# Antibody Fv variants against a CdiI immunity protein domain-containing protein

The target is a CdiI immunity protein domain-containing protein from Erwiniaceae.

Target sequence: MNKSYKNTGTLIRVFFGQDYDLFGETVEEILDSYLETENPKTAAKVCQEAEYLLSLNDQALTEAFESISQGEFYPEPWGETARTFLEKIKSHLSARL

Starting Fv, with heavy (HC) and light (LC) chains each numbered sequentially: VH: QVQLQESGPGLVKPSETLSLTCTVSGFDVSKHPWHWVRQAPGKGLEWLGVIGYKGRTKYNTPFTSRLTISVDTSKNQFSLKLSSVTAADTAVYYCARLDFYAMDHWGQGTLVTVSS VL: EIVLTQSPDFQSVTPKEKVTITCRASQSVGDYLHWYQQKPDQSPKLLIKHASTLLSGIPSRFSGSGSGTDFTLTINSLEAEDAATYYCQQGGFGTRTFGQGTKLEIK

This is the structural model for those sequences.
């Protein structure tokens, strides 16, 4: 599918960008800040995009994730892979929507 | 929904500390970053700094030695202190939530004049 | 520090004309460039976020374009109520900076 993953990309680049520490110290804290800021319908779209991304094989997922992050986010310093990071996003947001 | 209101003295003497408070309504001050921006008469907007999660601050470079931004969660307020002021610090001071997703929110602004 | 330079500083404009305001960044800011409108004696108001995303409630005659270092705010068919000062602002690199502003007056 040739989607832009716009909602997930915005979450990653804005909340997990250079200013991430203004929103939290952990992935979960930053996601909580996102939920305080963003409307539930947009957050639900992130969950849908993450679910679709997680259905991809590892190669396709890596390529999509690099396109989404645009070199502004790397999951490894957070102790994550692209897959585990997206799993965490989906799990954390869906449990609170 | 979210409302911001600046308060504080409108006149400050040179060399003293300018002190302002922003009262936040409709949102928990501890849950989002908050900004101070100022505008000297007839001039453009100047970002001063931000306070975010657990009191983390970032200041515009010219102000790093004089500026303190703090938060008081019990009053749902955040504050600005600018030490050693001169006439060049005369401006309208705005508190703001500059957020790409939750709509832009600004206080009404308060003029602070630095004069003997 | 990223310096934002707007052009022009001032423009006297006629209603219904197309107005173009530019903002040039001293280094790339990606799409983290935002446009504000400030009318006399009022607080600034965000018009466009992320270079081109128009906020809800802003008239469709406003549009934004650009990425990297060169950005444009366009007002198609200017209205008298659009007389204001316009600022670009970047927020992608730890600090925020504003352009010096562009003042539009109705002729």
């Amino acid at each position: 599918m040739n989607k832009s993953y716009k909602n997930t990309g915005t979450l990653i680049r804005v909340f997990f960008g250079q200013d991430y520490d203004l929103f939290g110290e952990t992935v979960e804290e930053i996601l909580d800040s996102y939920l305080e800021t963003e409307n539930p319908k947009t957050a639900a779209k992130v969950c849908q995009e993450a679910e679709y991304l997680l259905s991809l094989n590892d190669q396709a997922l890596t390529e999509a994730f690099e396109s989404i992050s645009q070199g502004e986010f790397y999951p490894e310093p957070w102790g994550e892979t692209a897959r585990t990071f997206l799993e965490k996003i989906k799990s954390h947001l869906s449990a609170r929507l | 929904q979210v409302q911001l209101q600046e308060s504080g003295p409108g006149l400050v003497k040179p060399s003293e500390t300018l002190s302002l408070t922003c009262t936040v309504s409709g949102f928990d001050v501890s849950k989002h970053p908050w900004h101070w921006v100022r505008q000297a008469p007839g001039k453009g907007l100047e970002w001063l700094g931000v306070i975010g999660y657990k009191g983390r601050t970032k200041y515009n470079t010219p102000f790093t030695s004089r500026l303190t931004i703090s938060v008081d969660t019990s009053k749902n307020q955040f504050s600005l202190k600018l030490s050693s002021v001169t006439a060049a610090d005369t401006a309208v001071y705005y508190c703001a939530r500059l957020d790409f997703y939750a709509m832009d929110h600004w206080g009404q602004g308060t003029l602070v004049t630095v004069s003997s | 520090e990223i310096v934002l330079t707007q052009s022009p500083d001032f423009q006297s404009v006629t209603p219904k004309e197309k107005v173009t305001i530019t903002c040039r960044a001293s280094q790339s800011v990606g799409d983290y460039l935002h446009w504000y409108q400030q009318k006399p004696d009022q607080s600034p108001k965000l018009l466009i976020k992320h270079a081109s995303t128009l906020l809800s409630g802003i008239p469709s005659r406003f549009s934004g374009s650009g990425s990297g270092t060169d950005f444009t705010l366009t007002i198609n068919s200017l209205e008298a109520e659009d007389a204001a000062t316009y600022y670009c602002q970047q927020g992608g690199f730890g600090t925020r900076t504003f352009g010096q502003g562009t003042k539009l007056e109705i002729k």

All structures and binding effects described here are computed predictions rather than laboratory measurements.

## CDR-L3 and CDR-H2 at the acidic patch

The first variant combines LC F93V and LC G94K. In the starting design, LC F93 rests against target Q18, and the LC G94 backbone hydrogen-bonds to target D19. Following these changes, the binder is predicted to bind more weakly, so the start remains the running best. The variant cannot be placed reliably on the target. Lysine may distort a turn that relies on glycine's flexibility, but the two effects cannot be separated.

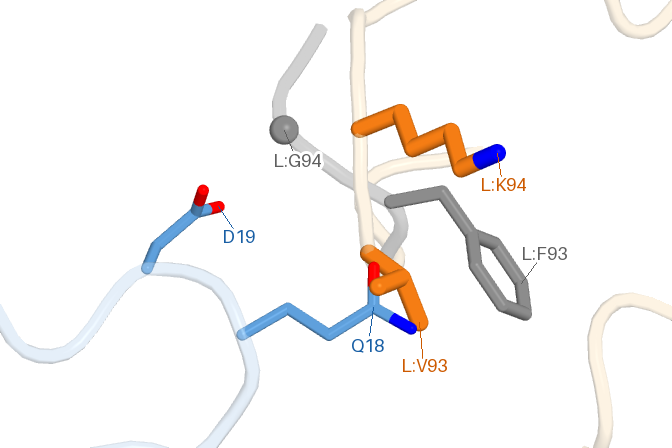
LC F93V and LC G94K laid onto the earlier pose near target Q18 and D19, with old side chains gray, new ones orange and target residues blue. Throughout, dashed lines are the polar contacts of just the one model drawn; the text follows the consensus of the predictions, so the two can differ.

HC R56F with LC R96Q replaces two arginines. HC R56 lies against target D21 and E25, hydrogen-bonding to the backbone of the former and forming a salt bridge with the latter, while LC R96 pairs with target D19. With both changes in place, the binder is expected to hold the target more loosely. No dependable pose emerges, though removing two positive charges opposite acidic residues is a plausible cause.

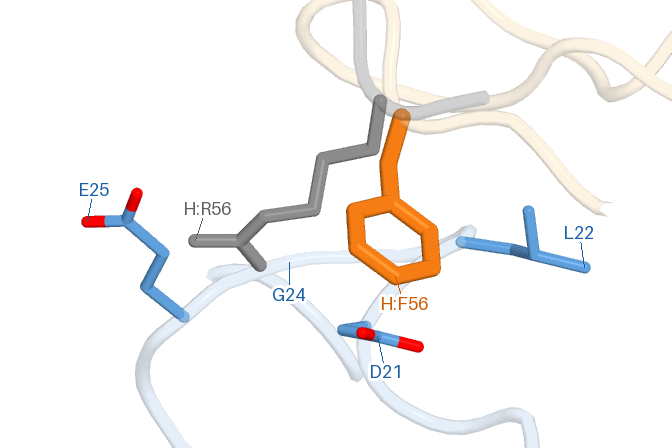
HC R56F beside target D21, L22, G24 and E25.

## CDR-H1, CDR-H2 and the CDR-L3 tip

HC H32N changes a histidine that touches and hydrogen-bonds to T37, in a target helix. This change leaves the predicted interaction essentially alone and is not kept. Asparagine only grazes target T37, which suggests that the histidine's hydrogen bond contributes little.

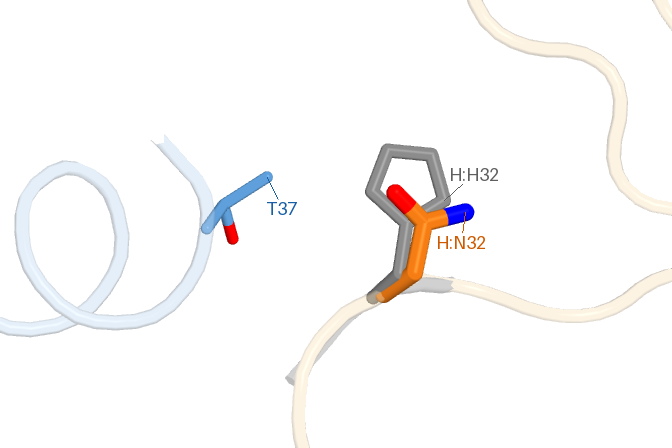
HC H32N near target T37, with the old binder laid onto the new pose.

HC G52A adds a methyl group to a CDR-H2 residue that just reaches target L22. The variant's computed affinity sinks below that of the running best. Its binding geometry is uncertain, but the position may lack room for a side chain or need a backbone conformation that favors glycine.

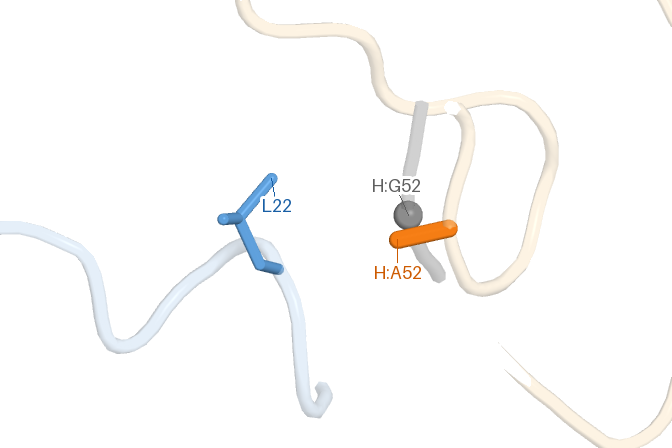
HC G52A next to target L22.

HC R56Y alters only the arginine that engages target D21 and E25. The variant is modelled as a worse binder than the running best. Although it yields no trustworthy pose, the single change shows that this position matters independently of LC R96. Tyrosine can donate a hydrogen bond, but probably cannot make up for the missing charge.

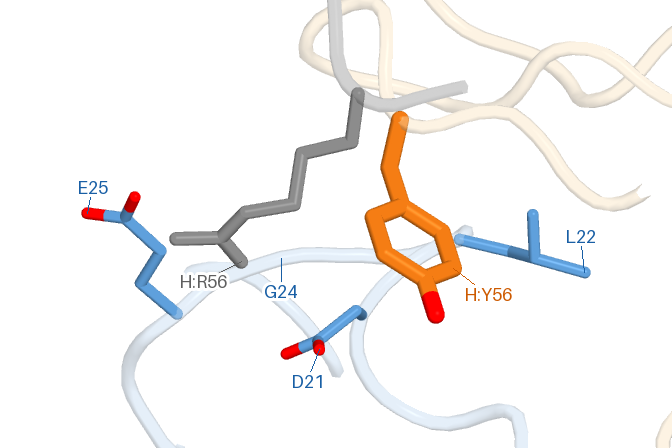
HC R56Y with target D21, L22, G24 and E25.

The next variant pairs HC Y53V with LC F93G. HC Y53 lies across target L22 through E25 and E29, with a backbone-to-backbone hydrogen bond to L22 and a further hydrogen bond to E29. LC F93 touches target Q18. Following these changes, predicted binding is far stronger, and the variant becomes the running best.

HC V53 keeps the backbone bond and the contact with target F23, while LC G93 only skims target Q18 and D19. Nearby, HC K54 gains a salt bridge with target E29. Removing the rings may let the loops settle more favorably, though neither change can be credited alone.

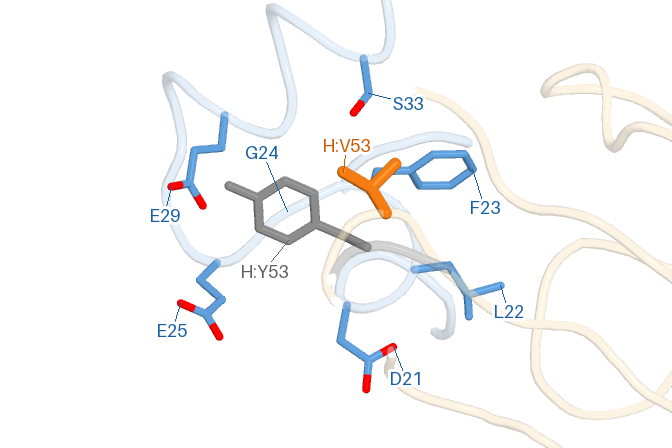
HC Y53V among target D21, L22, F23, G24, E25, E29 and S33.

HC G52V places a branched side chain on the glycine bordering target L22. Once valine is introduced, the binder is predicted to bind much more loosely, and its pose is unresolved. Alanine and valine both hurt, consistent with a tight space or a backbone shape suited to glycine.

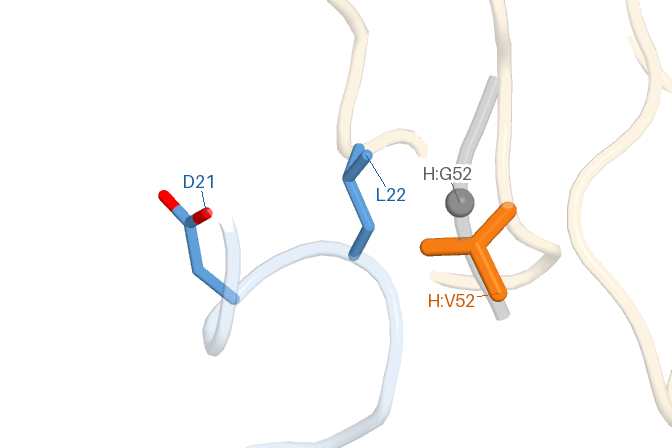
HC G52V laid onto the earlier pose, near target D21 and L22.

HC P33I replaces a CDR-H1 proline seated against target L22 and F23. The change leaves the modelled interaction about as strong as before, and proline stays. Isoleucine covers the same hydrophobic pair, so either nonpolar residue seems adequate. Elsewhere, HC H32 reaches target E36, and HC Y101 gains contact with target D19 and a hydrogen bond to the target V14 backbone, without evident benefit.

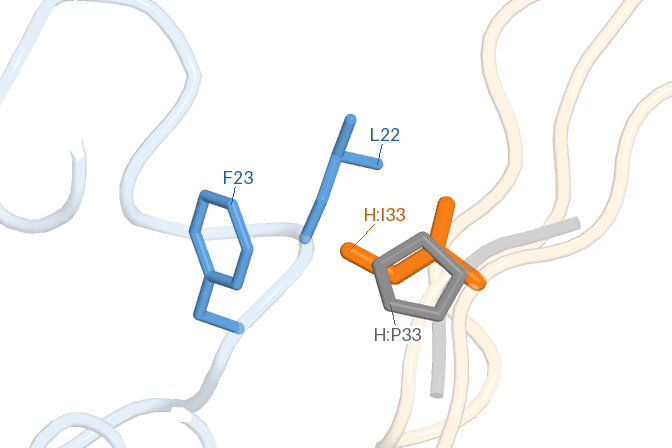
HC P33I facing target L22 and F23.

## CDR-H3

HC Y101K replaces a tyrosine that leans on target T10 in the running best. The variant's predicted affinity rises, and the change is carried forward. The lysine forms a salt bridge with target D19. In addition, LC Y32 now touches and hydrogen-bonds to target E72, and the LC G94 backbone bonds to target Q18. A positive charge near this acidic loop is probably worth more than the ring's packing.

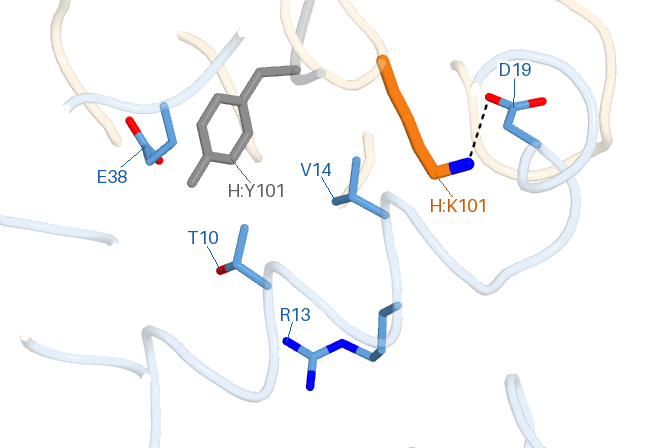
HC Y101K with target T10, R13, V14, D19 and E38.

HC D99Y changes an aspartate that has no persistent contact with the target. The variant is computed to be a better binder than the running best and takes its place. The tyrosine settles against target T37, HC H32 shifts from T37 to target E36, and HC F100 gains contact with target E38. Both the added packing and the removal of a negative charge near these glutamates may contribute.

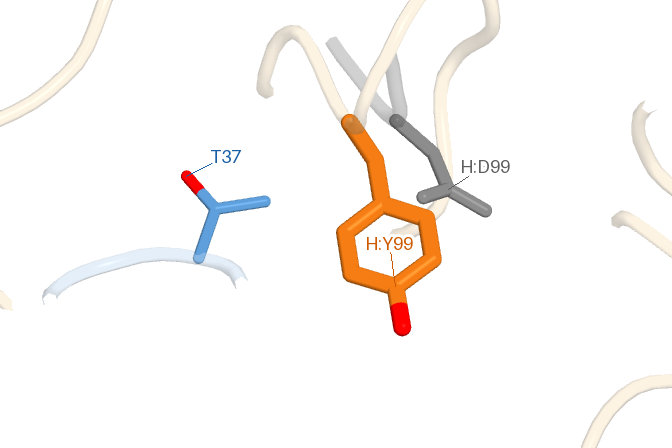
HC D99Y beside target T37.

## CDR-H2 and neighboring CDR-H3 positions

HC K54R with HC L98I makes two conservative changes. HC K54 runs along target G24, E25 and E29, forming a salt bridge with E29, and HC L98 touches target F23. Following these changes, the binder is expected to bind far more weakly.

Arginine keeps the lysine's contacts, whereas isoleucine loses steady contact with the target. HC K58 loses its hydrogen bond to the target Q18 backbone, HC F100 leaves target E38, and HC H32 trades target E36 for a hydrogen bond to T37. Isoleucine's branching near the backbone may disturb CDR-H3, but the arginine cannot be ruled out.

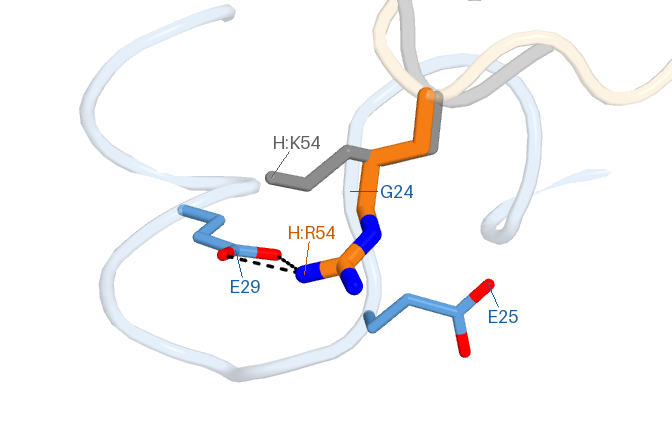
HC K54R alongside target G24, E25 and E29.

HC V53R is paired with HC Y99F. The valine contacts target F23 and shares a backbone hydrogen bond with target L22, while the tyrosine rests on target T37. With both changes made, the binder is predicted to bind much as before, and neither is kept.

HC R53 retains the valine's contacts, touches target S33, and hydrogen-bonds to that serine and to the backbones of target F23 and E29. HC F99 still meets target T37, suggesting that the hydroxyl is dispensable. The new bonds may only repay the cost of desolvating and ordering arginine, or the two changes may offset each other.

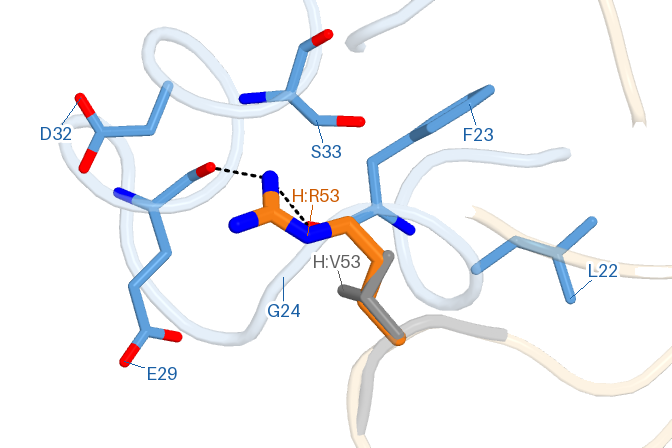
HC V53R among target L22, F23, G24, E29, D32 and S33.

HC V50Y and HC K58Y alter two residues touching target L22. The lysine also forms salt bridges with target D19 and D21 and a hydrogen bond to the target Q18 backbone. Together, the changes weaken the predicted interaction. Both tyrosines still contact target L22, and HC Y58 hydrogen-bonds to target D21, but the salt bridges and backbone bond are gone. Lost charge pairing is the likeliest cause, although bulk at HC position 50 may also matter.

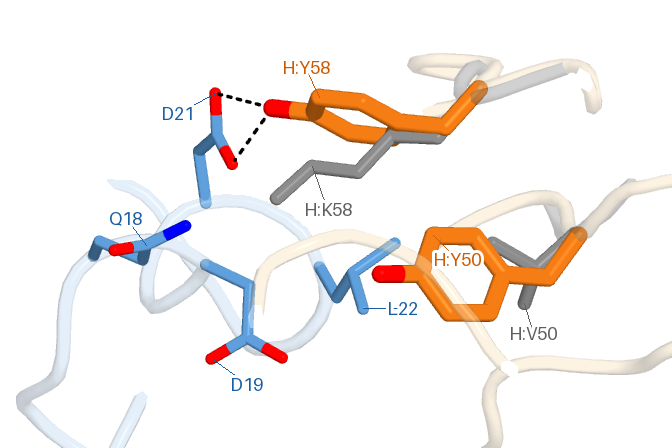
HC K58Y and HC V50Y with target Q18, D19, D21 and L22.

## CDR-L3 beside target Q18

LC G92A changes a glycine in marginal contact with target Q18. The variant's computed affinity stays roughly level with the running best, which is retained. Alanine makes equally little contact, so its methyl group appears to fit without contributing.

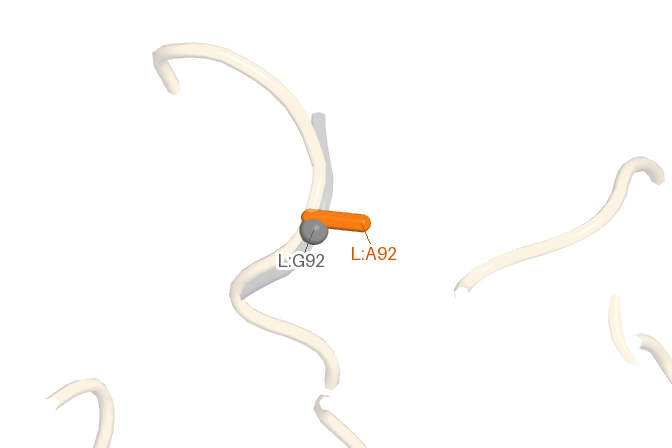
LC G92A, with no target residue close enough to be drawn.

LC G93S changes the adjacent glycine, which also brushes target Q18. The variant is modelled as about as good a binder as the running best and is not carried forward. Serine remains at the fringe of target Q18, apparently finding no useful partner for its hydroxyl.

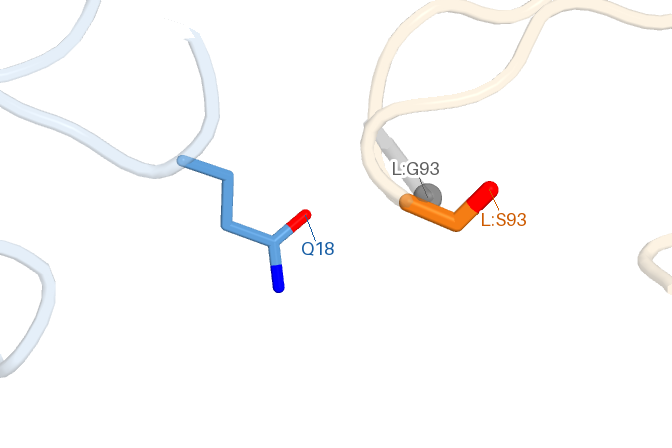
LC G93S near target Q18.

## The interface as a whole

The overall best design carries HC Y53V, HC D99Y, HC Y101K and LC F93G. It is predicted to bind far better than the start, with a confidently modelled interface.

Its sequence is: VH: QVQLQESGPGLVKPSETLSLTCTVSGFDVSKHPWHWVRQAPGKGLEWLGVIGVKGRTKYNTPFTSRLTISVDTSKNQFSLKLSSVTAADTAVYYCARLYFKAMDHWGQGTLVTVSS VL: EIVLTQSPDFQSVTPKEKVTITCRASQSVGDYLHWYQQKPDQSPKLLIKHASTLLSGIPSRFSGSGSGTDFTLTINSLEAEDAATYYCQQGGGGTRTFGQGTKLEIK

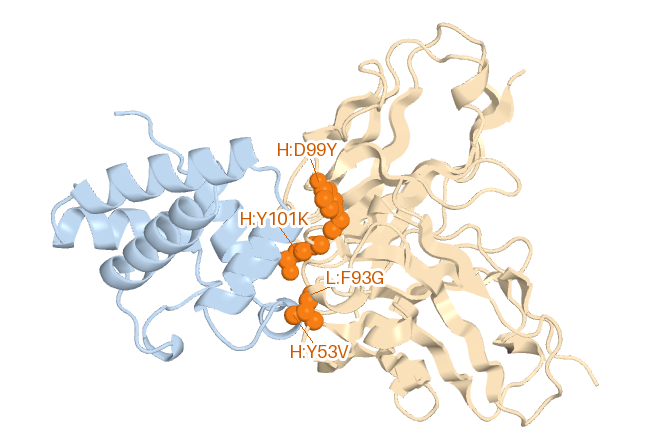
The whole final complex, with the target pale blue, the binder pale orange and side chains that differ from the start as orange spheres.

The predictions favor positive side chains facing the target's acidic residues: HC K58, HC K101 and LC R96 at D19, HC R56 and HC K58 at D21, and HC K54 at E29. Nonpolar HC P33, V50, V53 and L98 cover target L22 and F23, with the backbone of HC position 53 bonded to L22. Aromatic rings suit HC positions 99 and 100, both meeting target T37, with HC F100 also spanning target T10, V14, F15 and E38. Small residues suffice at LC positions 92 and 93.

The predictions disfavor alanine or valine in place of HC G52 and aromatic replacements for HC R56. They also disfavor the pairs HC V50Y with K58Y, HC K54R with L98I, and LC F93V with G94K, although the individual effects are unresolved. Extra contacts alone do not assure stronger predicted binding, and matching charge while preserving loop shape appears the better guide.